# Reading a nanobody's mutations against riboflavin synthase

The target is riboflavin synthase: MFTGIVQTQATIFSVSDQGSFRHLVVKTEPQFLQNLAIGASIAINGCCLTVVEFSDTEVHFDVIDETLRLTNLGLLGEGDKVNLERSLKVGDEIGGHAVSGHIHCQGKVNKIDTSENNVAMWIELPEQYTPYLFAKGFIAVNGASLTVGQVEANCFSLHLIPETLRLTNLESTQVGDSLNIELDQQTITIVETVERVLAKRQ

The starting nanobody, numbered sequentially along its chain, is: EVQLVESGGGLVQAGGSLRLSCAASGFTISRDLMGWYRQAPGKQRVVVASIDSSGDTLYPDSVKGRFTISRDNAKNTVYLQMNSLKPEDTAVYYCAKRRMYSSEYQHWGQGTQVTVSS

This is the structural model for those sequences.
């Protein structure tokens, strides 16, 4: 379980194929790996991965082909910056929203409009996800809990303030980039329940 | 049109030095991950240095301390200083533009041969 409050940007140190898996080595500051254990969960760009090895400054993951295909983790190479969040402990604050770490799809950055203190970023999802996009709703983008701005068909806007840009890899994002998307579970539940009720009234 | 042109390769004695240059056109290098890669005969192309938009660098252990990547944003040029060269450094060296999270936008130069004699 995660909150979508990114703790740090970490750097991909190495990427190697190992037959059925891709092995990722992620480098970060020691404070983000304190009290880590083999088998723990860490969100990398919002994708929940299992720790298979670690040191003071490095953490290792084995990523299966399905995850590489469905997420932007398949695009990672040495030097890439990734958003990192450790899983919640009992008693932790929930600053964003409930985030599972299971990515629904990749969104494509369609347009970026930059102003003095703000960035407006437009993201296009596969059309099947259109019913789950609601203005002022929550969405997790590369593991960052954000509020949906405007919605136009299968596209939505994010209005990114300087703090978000500084804390996440969204500041370096360009048009055409793919971002990991997790839809809000409460939104999914409401939409699917309404659709089920309407089908019964047929 | 994106173009990358490598230069500065050649034949050098073991222990010597070379400085490779990569002139970029059609884009501004300051926003992208720039890198030097090498490919020995029969081997896969591997990274030997990278530099990101923040100036952070990355080197594999095989060249760490011997190779230095740098860039000059005003000249839109990336450099690789190679010191203490060894025969195992013999390869074709490629400059590459790598866009984070979008491998479709990778661009490669034609390559420059570096040959280190023993």
């Amino acid at each position: 379980m995660f909150t979508g409050i990114v703790q740090t940007q970490a750097t991909i140190f190495s990427v190697s194929d190992q037959g059925s898996f891709r092995h990722l080595v992620v480098k970060t500051e020691p404070q983000f790996l304190q009290n880590l254990a083999i088998g723990a969960s860490i969100a990398i760009n919002g994708c929940c991965l299992t720790v298979v090895e670690f040191s003071d400054t490095e953490v290792h993951f084995d990523v299966i082909d399905e995850t590489l295909r469905l997420t932007n983790l398949g695009l990672l190479g040495e030097g890439d910056k990734v958003n990192l969040e450790r899983s919640l402990k009992v008693g932790d604050e929930i600053g964003g929203h409930a985030v599972s770490g299971h990515i629904h799809c990749q969104g494509k950055v369609n347009k970026i409009d930059t102003s003095e203190n703000n960035v407006a970023m437009w993201i296009e999802l596969p059309e099947q996800y259109t019913p789950y996009l609601f203005a002022k709703g929550f969405i997790a983008v590369n593991g960052a809990s954000l509020t949906v701005g405007q919605v136009e068909a299968n596209c939505f806007s994010l209005h990114l303030i300087p703090e978000t840009l500084r804390l996440t890899n969204l500041e370096s994002t360009q048009v055409g980039d793919s971002l990991n998307i997790e839809l809000d579970q409460q939104t999914i539940t409401i939409v699917e329940t309404v659709e089920r009720v309407l089908a019964k009234r047929q | 049109e994106v173009q990358l042109v490598e230069s500065g390769g050649g034949l050098v004695q073991a222990g010597g030095s070379l400085r490779l240059s990569c002139a970029a056109s059609g884009f501004t290098i300051s926003r992208d991950l720039m890198g030097w890669y090498r490919q020995a005969p029969g081997k896969q192309r591997v990274v030997v240095a990278s530099i990101d938009s923040s100036g952070d660098t990355l080197y594999p252990d095989s060249v760490k301390g011997r190779f230095t990547i740098s860039r000059d944003n005003a000249k839109n040029t990336v450099y690789l200083q190679m010191n203490s060269l060894k025969p195992e450094d013999t390869a074709v060296y490629y400059c590459a533009k790598r866009r984070m999270y979008s491998s479709e936008y990778q661009h490669w130069g034609q390559g420059t041969q570096v040959t280190v004699s023993s």

Every structure and outcome here comes from computation, and none has been measured.

## R98V

R98 sits in the binder's CDR3. The starting design has no reliable placement on the target, so its contacts are unknown. With valine here, would the nanobody be expected to lose grip?

Result: No, its predicted grip stays about the same, and the start remains the running best. The mutant cannot be placed reliably either, so we learn little about what arginine might do in a settled interface.

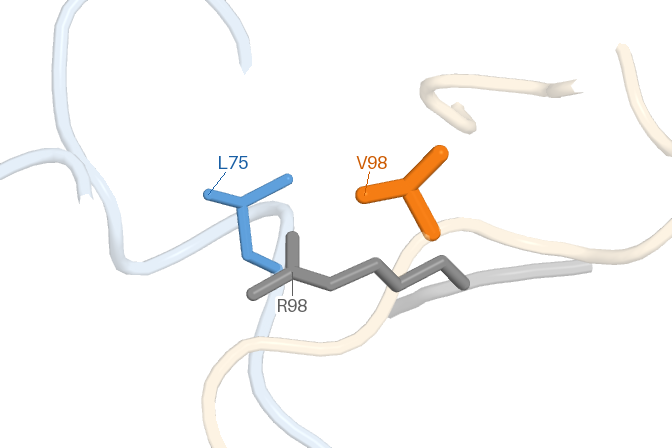
R98V near target L75, with the old binder laid onto the new pose, the old side chain in gray, the new one in orange and target residues in blue. The close-ups each come from a single predicted structure, whose polar contacts are dashed; the text counts only contacts that most of the models share.

## Y101V

Valine replaces the CDR3 tyrosine Y101, whose partners are likewise uncertain. How does this mutant's predicted binding compare with that of the running best?

Result: It is predicted to bind more weakly, so Y101 stays. Losing an aromatic ring and a hydroxyl may matter, but neither model is dependable enough to show why.

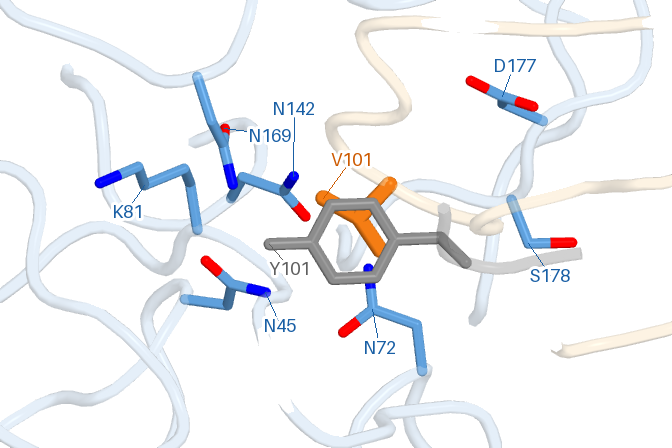
Y101V, with target residues including N45, N72, K81 and N169.

## M100N

M100, also in CDR3 and without assignable contacts, becomes the shorter, polar asparagine. Where should this mutant rank against the running best?

Result: Below it in predicted binding, and M100 is retained. The position may prefer a nonpolar side chain, though there is no trustworthy pose to support that inference.

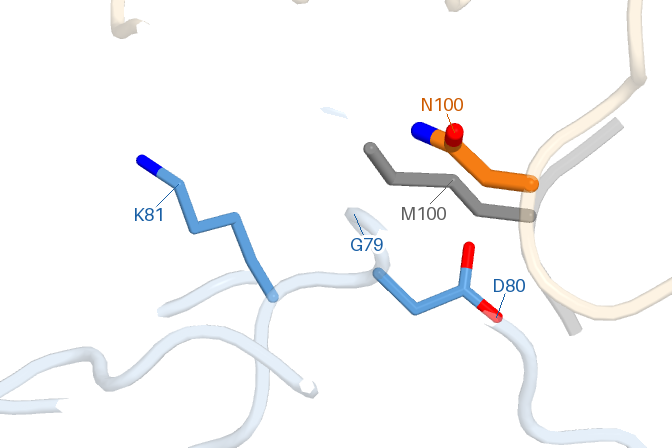
M100N beside target G79, D80 and K81.

## L33I

In CDR1, L33, whose contacts are also unresolved, becomes its isomer isoleucine. True or false: this mutant is predicted to bind less tightly than the running best?

Result: False; computed binding is roughly equal, and L33 stays. The placement remains uncertain, and the similar size and chemistry of the side chains may account for the tie.

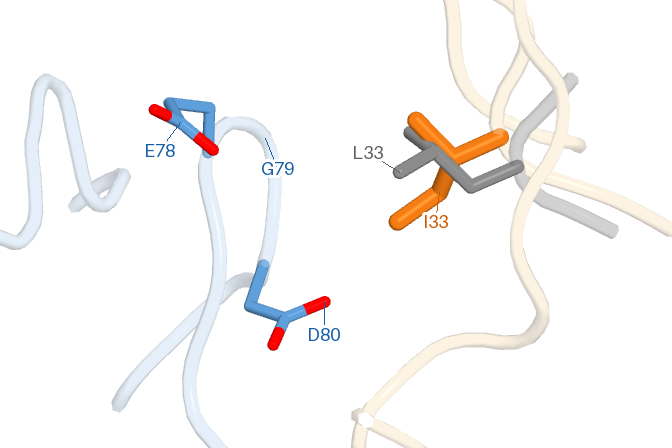
L33I beside target E78, G79 and D80.

## S102Q

The CDR3 serine S102, with no known partners, becomes the longer glutamine. For predicted binding, do we keep it or toss it?

Result: Keep it; predicted binding improves, and this mutant becomes the running best. The nanobody now has a credible pose, yet Q102 only grazes target L75. So slight a contact does not explain the gain.

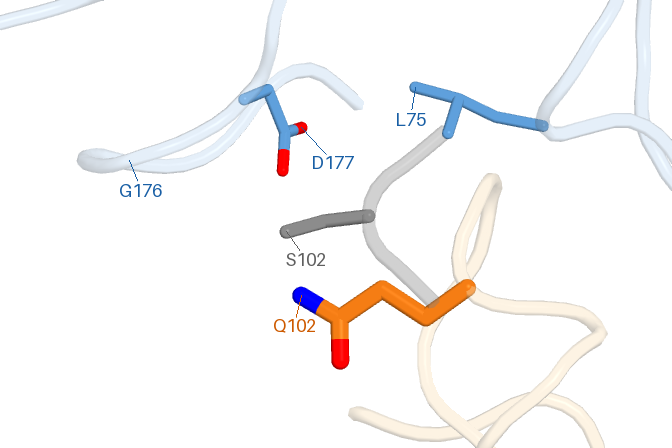
S102Q with target L75, G176 and D177.

## S103A

S103 in CDR3 hydrogen-bonds to the backbone of target L75 and L76, and its own backbone also bonds to that of L75. If alanine removes the hydroxyl, would the modelled grip loosen?

Result: No, the modelled grip tightens, and S103A is carried forward. The backbone pairing with L75 survives, while the side-chain bonds disappear and binder M100 stops packing against target K81. These losses do not explain the improvement, although the hydroxyl's bonds may not have repaid the cost of leaving water.

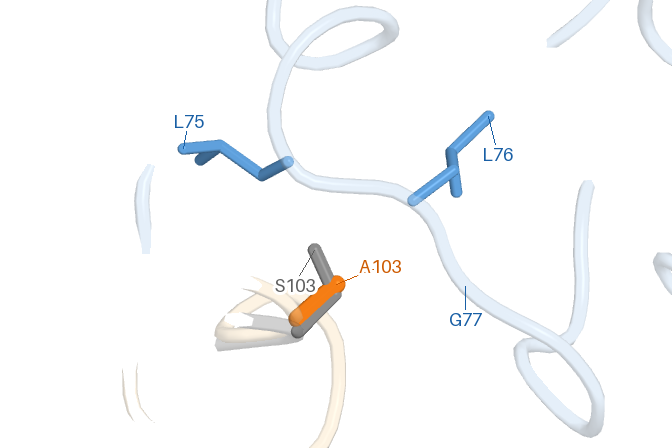
S103A alongside target L75, L76 and G77.

## M100P

In the running best, the CDR3 residue M100 rests against target D80. How would you expect a proline mutant to bind by comparison?

Result: More tightly, according to the prediction, so P100 joins the running best. It makes only slight contact with D80. Proline restricts the backbone and may steady the loop while keeping the position nonpolar, which asparagine does not.

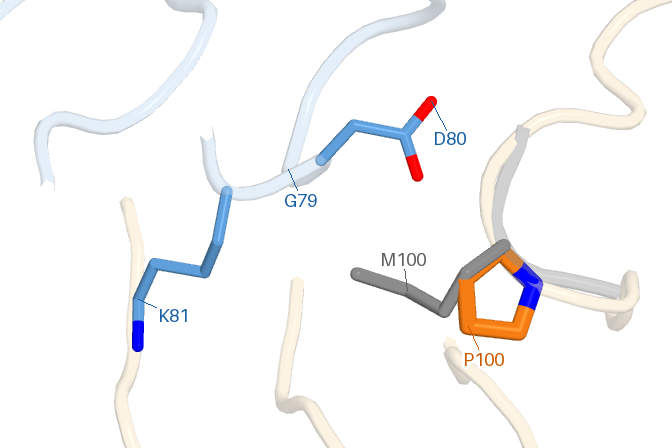
M100P beside target G79, D80 and K81.

## L58H

L58 in CDR2 lies against target T11 and F13, both in a strand. Where does a histidine mutant rank against the running best?

Result: Far below it in predicted binding, so L58 stays. H58 still contacts F13 and adds a hydrogen bond to its backbone, but loses the packing against T11. This patch probably suits an aliphatic side chain better than a polar ring, even one that finds a bonding partner.

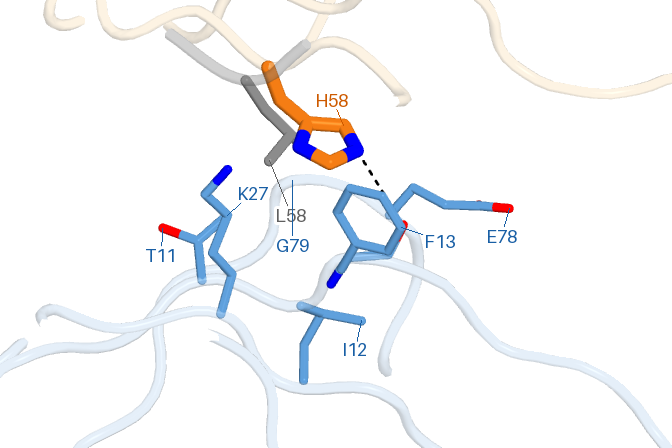
L58H, with target residues including T11, I12, F13 and K27.

## D56W and R98H

D56 in CDR2 packs against target K81 and forms a salt bridge with it. R98 in CDR3 forms a salt bridge with target D80, lies against G77 and hydrogen-bonds to the backbone of G77 and E78. True or false: D56W and R98H together weaken predicted binding?

Result: True; predicted binding is far weaker, and neither mutation is kept. The mutant can no longer be placed with confidence. Removing charges that complement K81 and D80 is a plausible cause, but this mutant cannot tell us how to divide the blame.

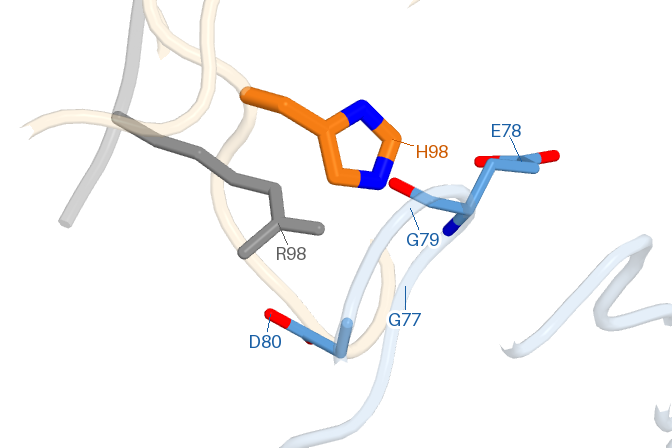
R98H in the double mutant, laid onto the earlier design's pose, with target G77, E78, G79 and D80.

## R98Y

Now tyrosine alone replaces binder R98, which engages target G77, E78 and D80. Judging by predicted binding, keep or toss?

Result: Toss; predicted binding worsens greatly, and the pose becomes uncertain. Tyrosine is large and can hydrogen-bond, but it lacks the positive charge to pair with D80. R98V was probably tolerated because the starting design had no settled interface to lose.

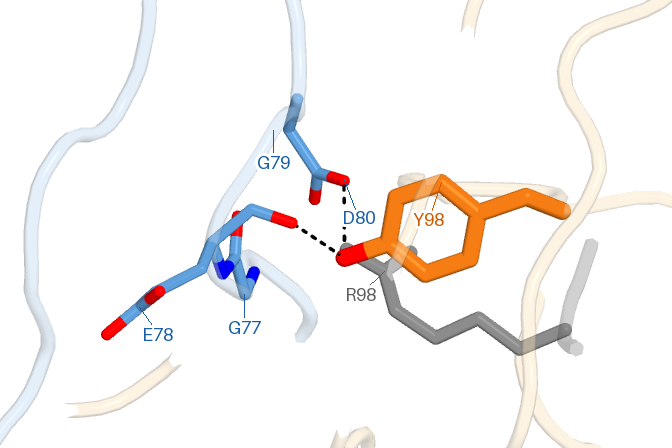
R98Y with target G77, E78, G79 and D80.

## S54D and Y101G

S54 in CDR2 has no consistent contact with the target. Y101 in CDR3 nestles against target N72, L75, L76, D80 and K81. It hydrogen-bonds to N45, N169 and the K81 backbone, and its own backbone bonds to D80. Would S54D with Y101G be expected to lose grip?

Result: Yes, the predicted grip loosens, and both mutations are dropped. G101 retains only the backbone bond to D80, D54 just brushes K81, and binder L58 loses its packing against target T11. Emptying the tyrosine's niche is the likely cause and agrees with Y101V, though an effect of S54D cannot be separated out.

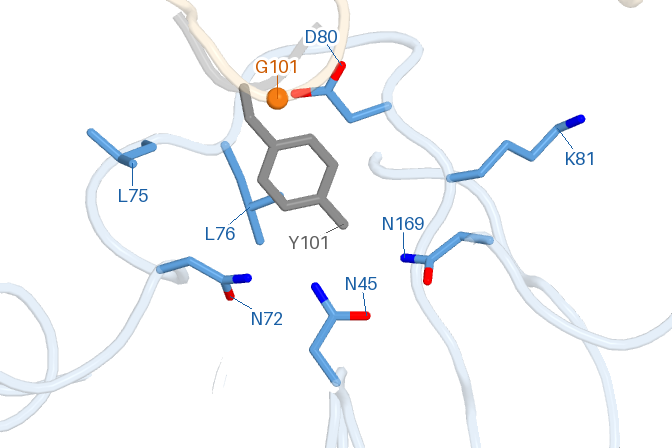
Y101G among target N45, N72, L75, L76, D80, K81 and N169.

## S50L

S50 in CDR2 scarcely reaches target G79. How does a mutant with the larger, nonpolar leucine compare with the running best?

Result: It is predicted to bind more tightly and becomes the running best. L50 packs against target E78, while the binder's framework V47 loses its contact with that residue. Leucine probably fills space that serine leaves open, since even a charged glutamate offers methylene groups to pack against.

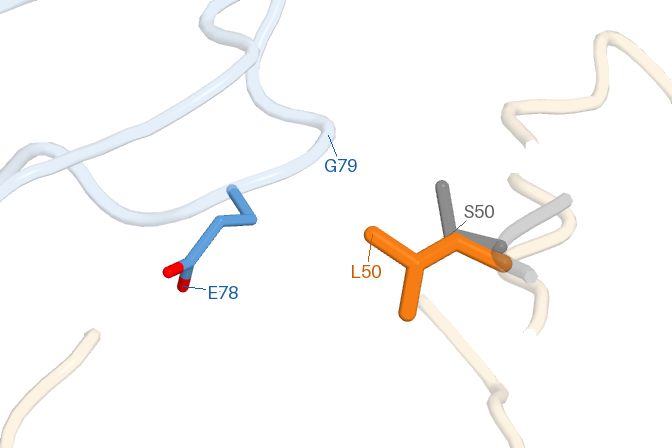
S50L beside target E78 and G79.

## R98H

With L50 in place, binder R98 still pairs with target D80 and bonds to the backbone of G77 and E78. Where should histidine, as the only mutation, rank against the running best?

Result: Far below it in computed binding, so R98 stays. The mutant has no dependable pose, showing that R98H can do this damage without D56W. Histidine is shorter and mostly neutral, so it probably cannot bridge the carboxylate and the backbone as arginine does.

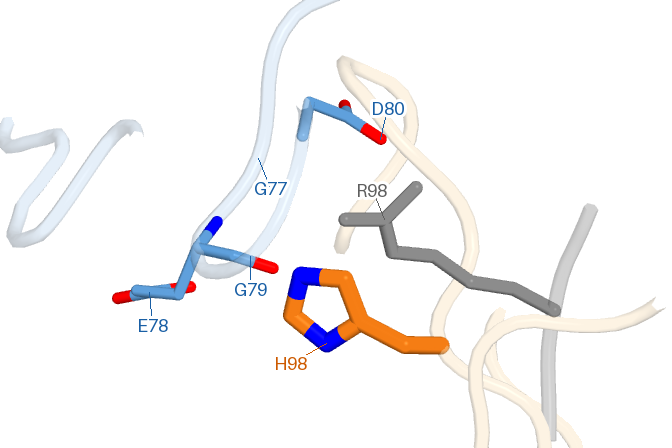
R98H, laid onto the earlier design's pose, with target G77, E78, G79 and D80.

## Y59L and A103R

Y59 in CDR2 lightly touches target F13, and A103 in CDR3 pairs backbone to backbone with target L75. True or false: Y59L with A103R is predicted to bind less tightly than the running best?

Result: False; it is predicted to bind more tightly, and both mutations are carried forward. L59 only skims target K27. R103 keeps the L75 bond, packs against target V15, L76 and G77, and forms a salt bridge with D17, though it approaches the like-charged R22.

In the binder's framework, Y37 gains a hydrogen bond to target E78, P60 packs against F13, and D61 forms a salt bridge with K27. Binder R98 loses its bond to the G77 backbone, and binder R99 its salt bridge with target D177. Arginine's reach and the new framework contacts may both help, but neither mutation is tested alone.

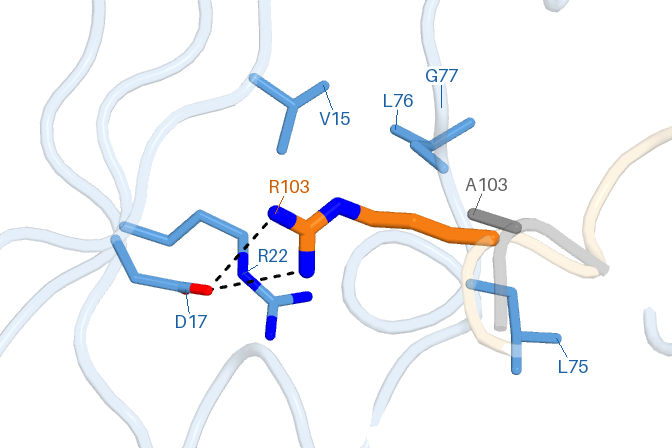
A103R with target V15, D17, R22, L75, L76 and G77.

## P100M

P100 in CDR3 makes only glancing contact with target D80, and this mutation restores methionine. On predicted binding, keep or toss?

Result: Either would do; predicted binding is essentially unchanged, so the running best retains proline. M100 packs against D80, and binder R98 regains its bond to the backbone of target G77. Proline's earlier advantage seems to depend on the surrounding sequence, which has since changed.

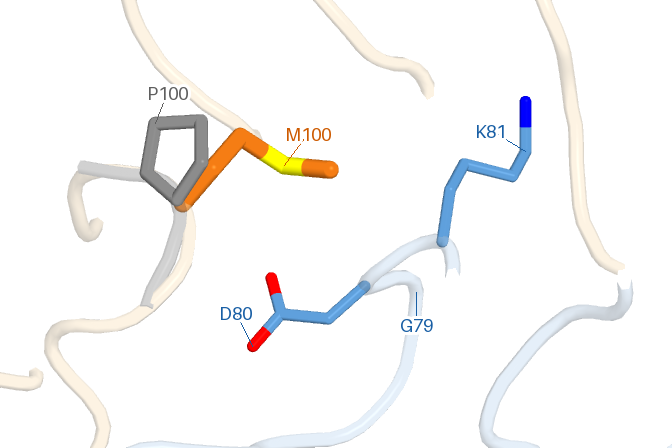
P100M beside target G79, D80 and K81.

## The resulting nanobody

The overall best design carries S50L, Y59L, M100P, S102Q and S103R, and is predicted, with a confidently modelled interface, to bind far better than the start.

Its sequence is: EVQLVESGGGLVQAGGSLRLSCAASGFTISRDLMGWYRQAPGKQRVVVALIDSSGDTLLPDSVKGRFTISRDNAKNTVYLQMNSLKPEDTAVYYCAKRRPYQREYQHWGQGTQVTVSS

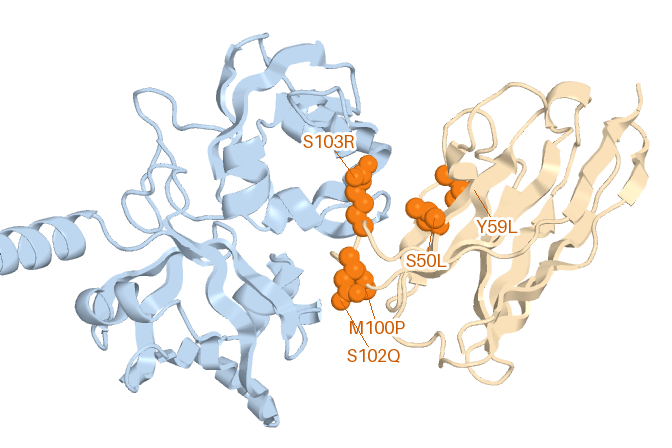
The whole final complex, with the target in pale blue, the binder in pale orange and the side chains that differ from the start as orange spheres.

## What does this target want from a binder?

The predictions favor a CDR3 that holds the target's stretch from L75 to K81. Binder position 98 calls for arginine, long and positive, to reach target D80 and the E78 backbone. Position 101 suits tyrosine, with a ring to pack against target N72, L75 and L76 and a hydroxyl to bond with N45 and N169. Binder Q102 and R103 pair with the L75 backbone, and R103, favored together with L59, extends to target V15 and D17. Position 100 accepts proline or methionine.

Around that core, the models favor leucine at binder position 50, against target E78, and at 58, against T11 and F13. In the final complex, binder L33 rests on target G79, and binder Y37 and V47 both meet E78. Acidic binder residues face the target's lysines, with D52 and D56 at K81 and D61 at K27, although their individual worth is untested.

The predictions argue against histidine or tyrosine at binder position 98, histidine at 58, a small side chain at 101 and, with less structural support, asparagine at 100. They also discourage choosing a residue for its hydrogen bonds alone, since H58 adds such bonding and fares far worse, while A103 gives it up and fares better.